The surface covered by this minibinder ran across a β-sheet of holo-[acyl-carrier-protein] synthase from Spiroplasma and onto the neighboring helices. It offered aliphatic side chains and serines on the strands, an aromatic patch beside an arginine, and several other charged residues. All structures and changes in binding described here were computed, and none was measured.

Target sequence: MSKIGIDIVQIDRIKLEEKYVAQILHPDEYQFFEALTLVEAKKQFLAGRWAAKEAIFKVIDLNIAPKSISIGYKDNKPVVLTDNLSHIEISISHEKDYAVSVALNLVN

Starting binder, 63 residues: DEVELIREDVRELEELIARARVARGLGEGEHPDAAPPVKFSPPEKRQFDRLVDRMKERIARAQ

This is the structural model for those sequences.
Amino acid sequence: MSKIGIDIVQIDRIKLEEKYVAQILHPDEYQFFEALTLVEAKKQFLAGRWAAKEAIFKVIDLNIAPKSISIGYKDNKPVVLTDNLSHIEISISHEKDYAVSVALNLVN
Amino acid sequence: DEVELIREDVRELEELIARARVARGLGEGEHPDAAPPVKFSPPEKRQFDRLVDRMKERIARAQ
């Protein structure tokens, strides 16, 4: 009953107005976003987080908002920190135009 | 199995990005999703597209 999801976000779709950022980011993720100074880096970051959360939604049965999911880092790799979702493995990759994310919800 | 094949695809994608970054003198960055973006050459973009398409196909079969 393992589930796998993928999502791809075109980076130029990202808007940096606070109302749109607040729809994507968990409060704990703002520290990573605010550490970035370049507009392109901010858009890349948000696109990656959006792609990751959309991929996660494809592998869970919960109806939750993207801002409800906290993604942090462990050993320089993105990890889901939200308690009931921390078993989900994710990968976030970027190139100049696209962010792509894969989510794995594996059964023992 | 399909899970391991997709994990291999992810590793290939990560390696493609890492090699492209090295080729352009970009650092590894402290966090993967905060690293400076890489602009792929045409051959690299074709490889990226092939990997993404292959992953999508494998995920569809695993449904």

The binder laid two helices against the sheet, while the long loop between them reached the target's Phe45, Arg49, Tyr73 and Lys96. Each mutant was made from the best design so far, called the parent, and compared with it.

Isoleucine in place of Val3, tyrosine in place of Val10 and aspartate in place of Val38 pushed predicted binding sharply downward. The valines had rested on the target's Leu106, Val102 and Glu95, respectively. No reliable pose emerged, but tyrosine may have crowded the sheet, and aspartate may have repelled Glu95.

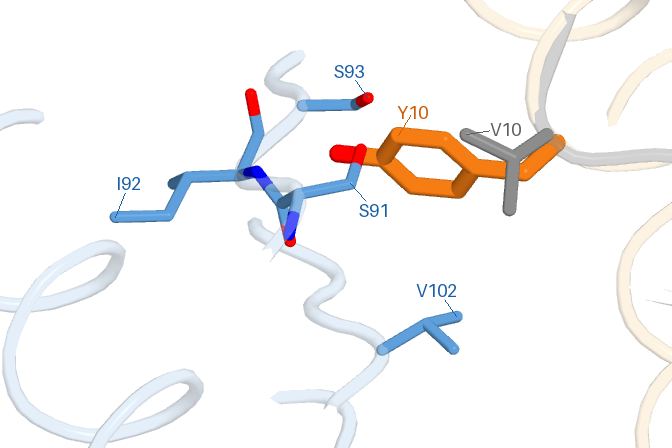
Tyrosine (orange) in place of Val10 (gray), overlaid on the parent's pose, with target Ser91, Ile92, Ser93 and Val102 (blue). Here and below, any dashes link polar atoms that lie close in one sampled model; the discussion ignores those that don't recur across predictions.

By calculation, phenylalanine in place of Glu14, asparagine in place of Asp33 and tyrosine in place of Phe40 appeared to compromise binding severely. Glu14 had hydrogen-bonded to target Ser91, Asp33 had paired with target Arg49, and Phe40 had lain against target Glu95. The pose was uncertain, though a neutral amide could not have preserved the salt bridge.

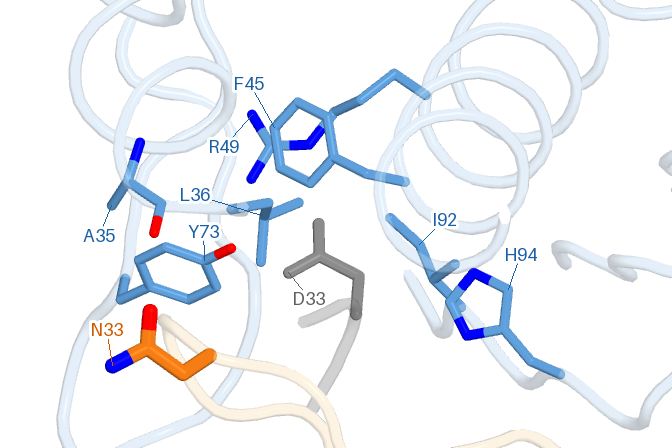
Asparagine in place of Asp33, overlaid on the parent's pose near target Phe45, Arg49 and Tyr73.

With aspartate in place of His31, glycine in place of Pro36 and phenylalanine in place of Val38, the modelled grip was far looser. In the parent's loop, His31 had met target Tyr73, and Val38 had shared a backbone hydrogen bond with target Lys96. Either contact may have suffered, but the mutant could not be placed reliably.

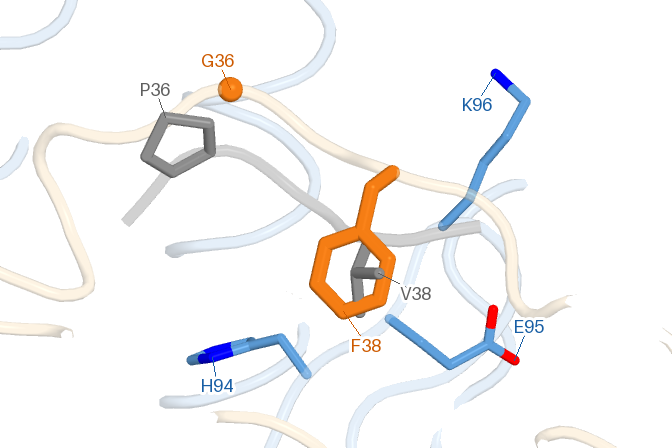
Phenylalanine in place of Val38 and glycine in place of Pro36, with target His94, Glu95 and Lys96.

Predicted affinity for the mutant with arginine in place of Lys45 and valine in place of Phe48 fell steeply. On the second helix, Lys45 had only grazed the target, whereas Phe48 had covered its Glu95 and Val100. Valine was plausibly too short to do so, although no dependable structure showed this.

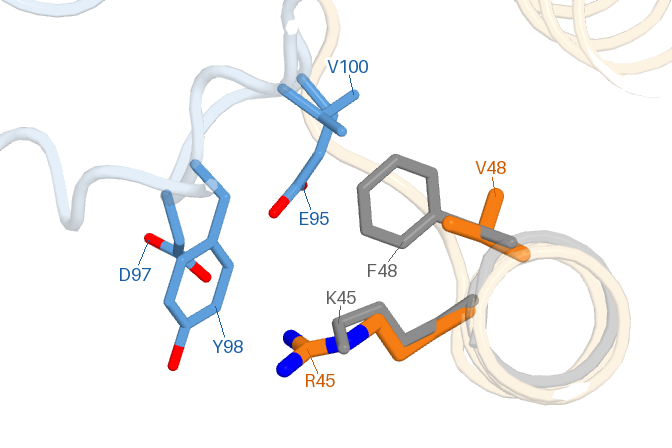
Arginine in place of Lys45 and valine in place of Phe48, overlaid on the parent's pose near target Glu95, Tyr98 and Val100.

Given histidine in place of Leu13, lysine in place of Glu30 and lysine in place of Asp33, the binder became a much looser predicted partner. Its pose was unresolved. Leu13 had leaned on target Ser93, but the more obvious liability was a positive charge where Asp33 had faced target Arg49.

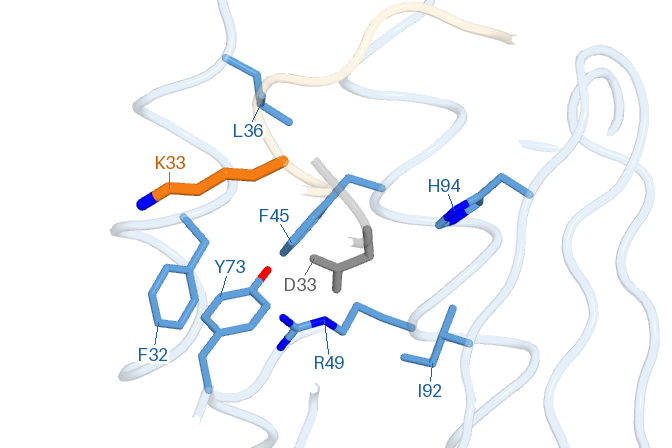
Lysine in place of Asp33, overlaid on the parent's pose near target Phe45, Arg49 and Tyr73.

Tryptophan in place of His31, glutamine in place of Pro36 and asparagine in place of Lys45 moved computed binding downward. Of the original residues, only His31 had made substantial contact, with target Tyr73. A larger ring may have fitted poorly there, but an uncertain pose left the cause open.

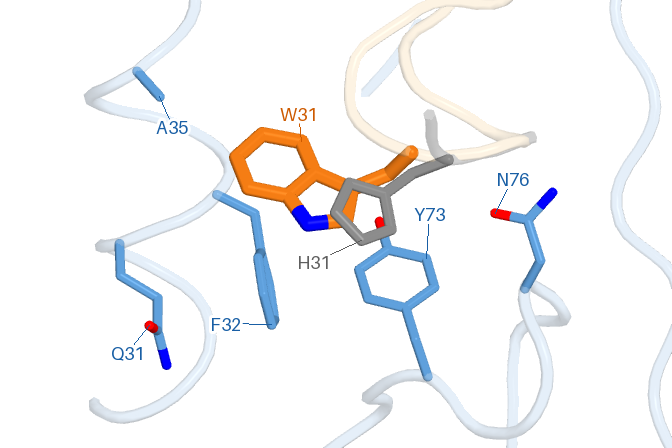
Tryptophan in place of His31, with target Phe32, Tyr73 and Asn76.

In the model, serine in place of Leu13, isoleucine in place of Asp33 and tyrosine in place of Gln63 appeared to weaken binding greatly. No trustworthy pose resulted. Gln63 had lacked a steady contact, whereas isoleucine could reproduce neither the salt bridge from Asp33 to target Arg49 nor its hydrogen bond to target Tyr73.

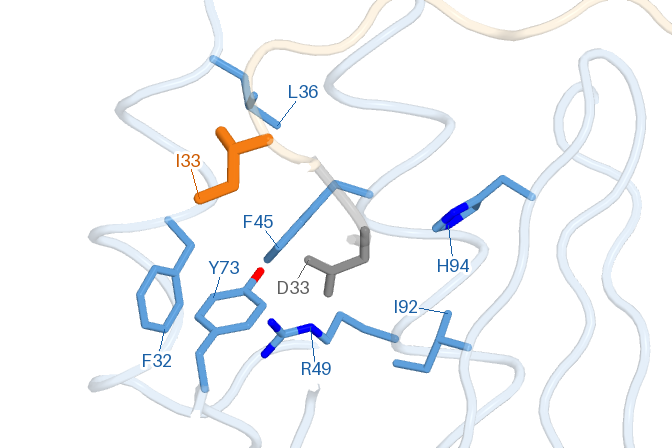
Isoleucine in place of Asp33, overlaid on the parent's pose near target Phe45, Arg49 and Tyr73.

With isoleucine in place of Val3, tryptophan in place of Val38 and tyrosine in place of Phe40, the predicted grip was much looser. Val38 and Phe40 had both lain against target Glu95. That stretch of loop perhaps lacked room for added bulk, though the mutant's placement was unclear.

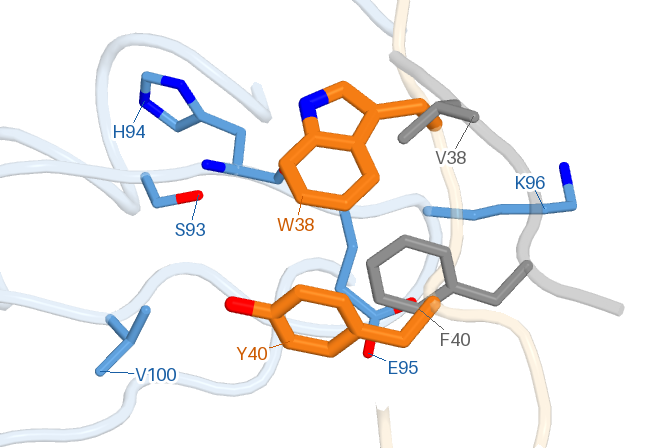
Tryptophan in place of Val38 and tyrosine in place of Phe40, with target His94, Glu95 and Lys96.

Predicted affinity with alanine in place of Val10, methionine in place of Glu14 and aspartate in place of Glu30 dropped sharply. The pose was indeterminate, but the first helix probably lost both packing against target Val102 and its hydrogen bond to target Ser91.

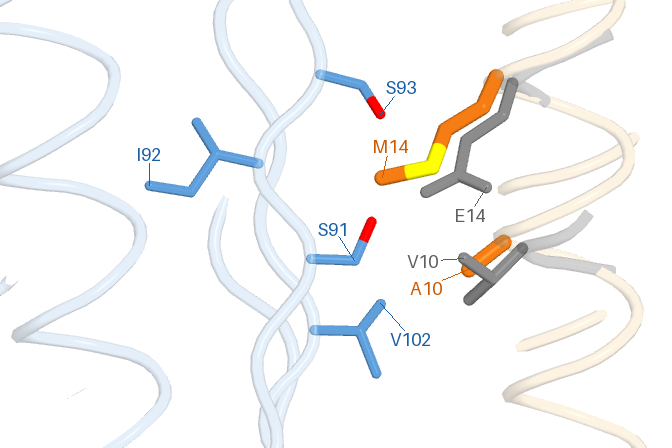
Methionine in place of Glu14 and alanine in place of Val10, overlaid on the parent's pose near target Ser91 and Val102.

Leucine in place of Ile17 and tryptophan in place of Phe40 made the binder a far looser partner in the calculation. The original residues had touched target Ser93 and Glu95, respectively. Both edits kept hydrophobic character, suggesting a problem of shape, but there was no firm pose to inspect.

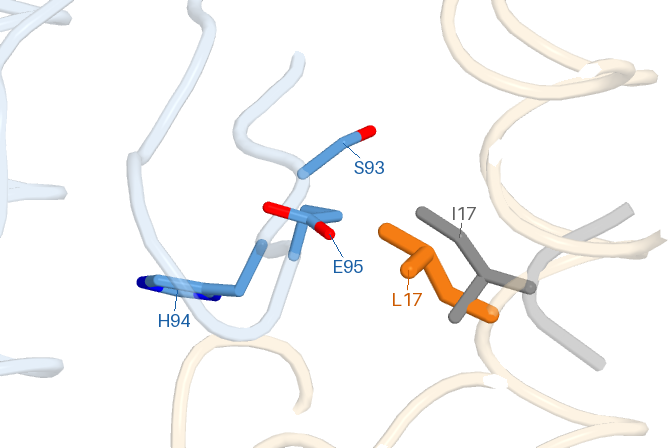
Leucine in place of Ile17, with target Ser93, His94 and Glu95.

Tyrosine in place of Asp33, threonine in place of Val52 and serine in place of Met55 drove predicted binding far downward. No convincing pose remained. Besides removing a loop carboxylate, the edits put hydroxyls where the second helix had met target Ile8 and Ile6, presumably a poor match for those nonpolar side chains.

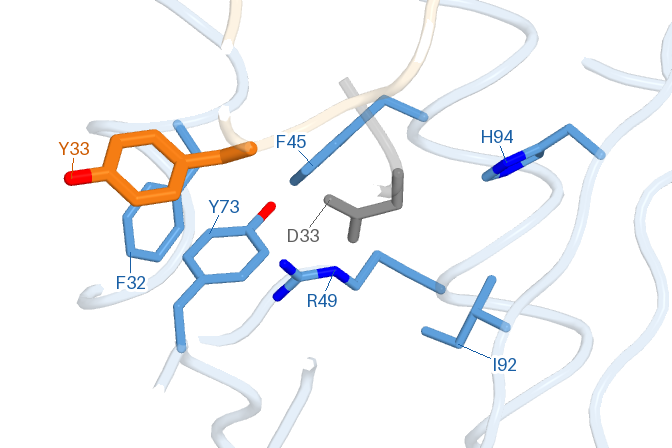
Tyrosine in place of Asp33, overlaid on the parent's pose near target Phe45, Arg49 and Tyr73.

By calculation, glutamate in place of Lys39 and valine in place of Ile59 appeared to boost binding greatly, and this mutant became the parent. Glu39 still lay against target Lys96, and Val59 against target Ile4 and Ile6, while binder Glu14 lost its hydrogen bond to target Ser91. Exchanging a like charge for an opposite one beside Lys96 was a plausible benefit, although no salt bridge appeared and neither edit was tested alone.

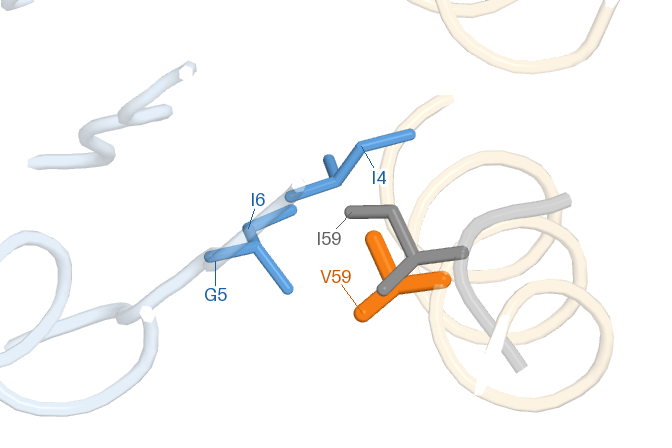
Valine in place of Ile59, with target Ile4, Gly5 and Ile6.

With glycine in place of Pro36, leucine in place of Phe40 and arginine in place of Lys56, the modelled grip was tighter, and all three edits were kept. Leu40 retained contact with target Glu95, while the longer Arg56 reached target Ile8 as well as Ile6. Binder Pro37, Lys45 and Val52 gained packing against target Glu40, Glu95 and Val100, respectively, suggesting that loop and helix had settled together. The same glycine had earlier accompanied a large loss, with different companions.

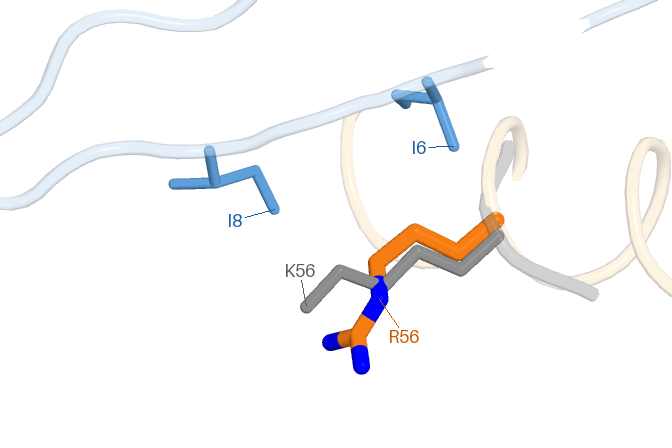
Arginine in place of Lys56, with target Ile6 and Ile8.

Predicted affinity with proline in place of Gly29, lysine in place of Glu30 and methionine in place of Ala34 went up, making this mutant the parent. Alanine had merely brushed target Leu36, but methionine spread across target Phe32, Leu36, Phe45 and Tyr73, a patch suited to a flexible nonpolar chain. Pro29 and Lys30 made little or no contact, and binder Pro32 lost its packing. Methionine was the likeliest contributor, though its effect was not isolated.

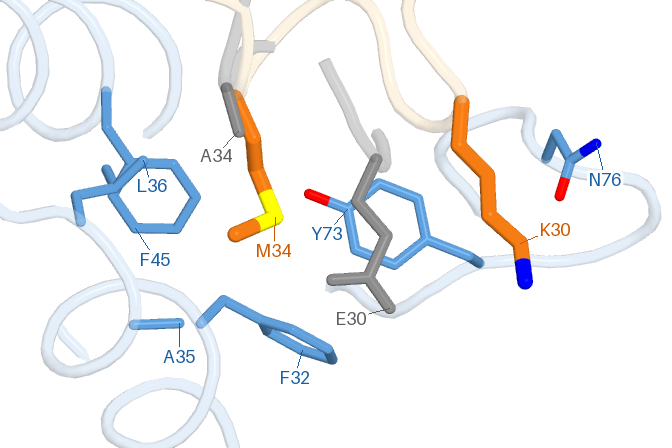
Methionine in place of Ala34 and lysine in place of Glu30, with target Phe32, Leu36, Phe45, Tyr73 and Asn76.

Isoleucine in place of Val10, glutamate in place of Asp33 and histidine in place of Lys45 yielded a much looser predicted partner. Ile10 and Glu33 preserved the old contacts, but His45 made only a hydrogen bond to target Glu95, where lysine had packed and formed a salt bridge. Binder Phe48 also lost target His94 and Tyr98. These losses, or strain from the larger residues at 10 and 33, may have outweighed new hydrogen bonds to the target's backbone.

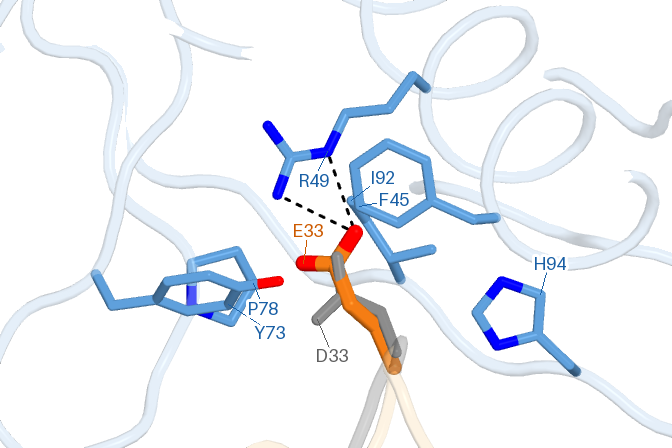
Glutamate in place of Asp33, with target Phe45, Arg49 and Tyr73.

Lysine in place of Met34, glycine in place of Phe48 and methionine in place of Arg56 pushed computed binding steeply downward. The mutant had no reliable pose. Likely costs were a charge directed at the aromatic patch and removal of a ring that had spanned target Ser93, His94, Glu95, Tyr98 and Val100.

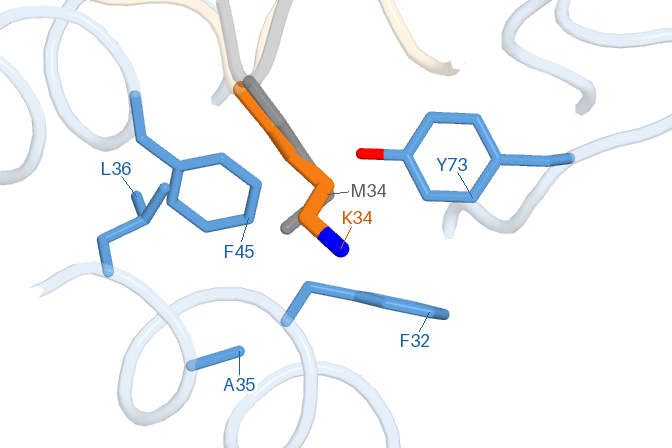
Lysine in place of Met34, with target Phe32, Leu36, Phe45 and Tyr73.

In the model, leucine in place of Met34 and arginine in place of Lys45 appeared to compromise binding severely. Leucine kept the aromatic contacts but missed target Leu36, and binder Val10 and Phe48 lost target Ser91 and His94, respectively. Yet arginine formed salt bridges with target Glu95 and Asp97, and other contacts were gained, so the interface did not readily explain so large a fall.

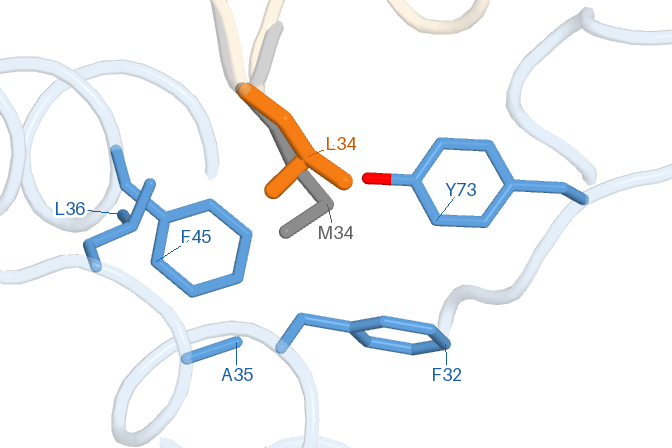
Leucine in place of Met34, with target Phe32, Leu36, Phe45 and Tyr73.

With alanine in place of Lys45 and isoleucine in place of Val52, the predicted grip was far looser. Alanine gave up the packing and salt bridge with target Glu95, while isoleucine held target Ile8 and Val100 but lost Tyr98. Either edit could have disturbed the seating of the second helix.

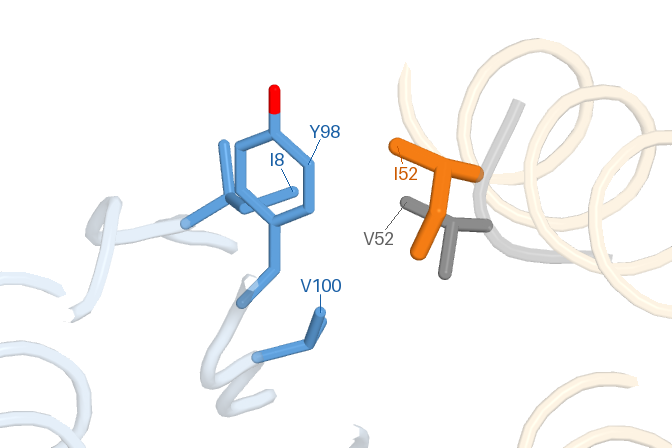
Isoleucine in place of Val52, with target Ile8, Tyr98 and Val100.

Predicted affinity with phenylalanine in place of Glu2, valine in place of Ile6 and histidine in place of Asp49 went down. Binder Phe2 only skimmed target Ile4, and Val6 stayed against it. Histidine removed a like charge near target Glu95 but traded a hydrogen bond to target Tyr98 for packing. That trade, or the smaller side chain at binder position 6, may have cost more than the charge relief returned.

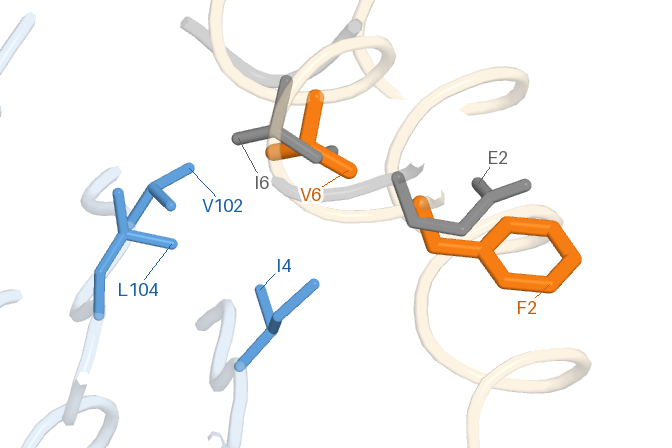
Valine in place of Ile6 and phenylalanine in place of Glu2, with target Ile4, Val102 and Leu104.

The best design overall carried Pro29, Lys30, Met34, Gly36, Glu39, Leu40, Arg56 and Val59. Its interface was modelled with confidence, and its predicted binding was far better than that of the starting binder.

Final sequence: DEVELIREDVRELEELIARARVARGLGEPKHPDMAGPVELSPPEKRQFDRLVDRMRERVARAQ

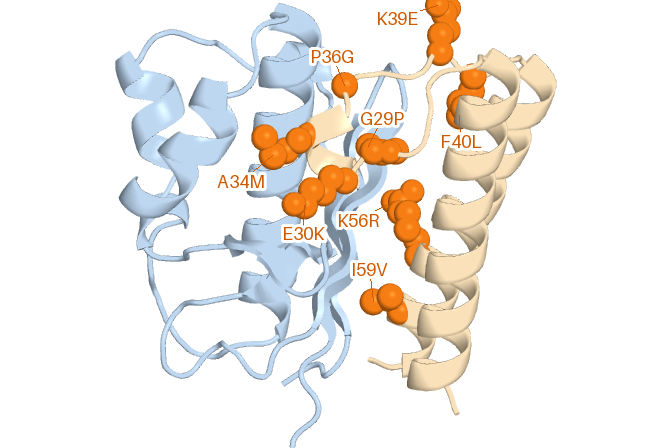
The final complex, with the target pale blue, the binder pale orange and side chains that differ from the start as orange spheres.

The predictions favored a binder whose loop offered aspartate at 33 to target Arg49 and Tyr73, methionine at 34 to the aromatic patch, glutamate at 39 to target Lys96, and leucine at 40 to target Glu95. On the second helix, they favored Lys45 paired with that same glutamate, the broad ring of Phe48 over the sheet, and Val52, Arg56 and Val59 along the target's Ile8, Ile6 and Ile4. The first helix supplied nonpolar packing through Val3, Ile6, Val10 and Leu13, and its unedited Arg7 paired with target Glu89.

The predictions disfavored every mutant that replaced binder Asp33 or Lys45, even with the charge conserved, as well as those that resized Val10, shrank Phe48, enlarged residue 38 or 40, or put polar groups at 13, 34 or 52. Because edits always came in groups, these preferences were inferred from combinations. Together they pointed to complementary charges and closely fitted nonpolar side chains, with added reach best spent on the aromatic patch.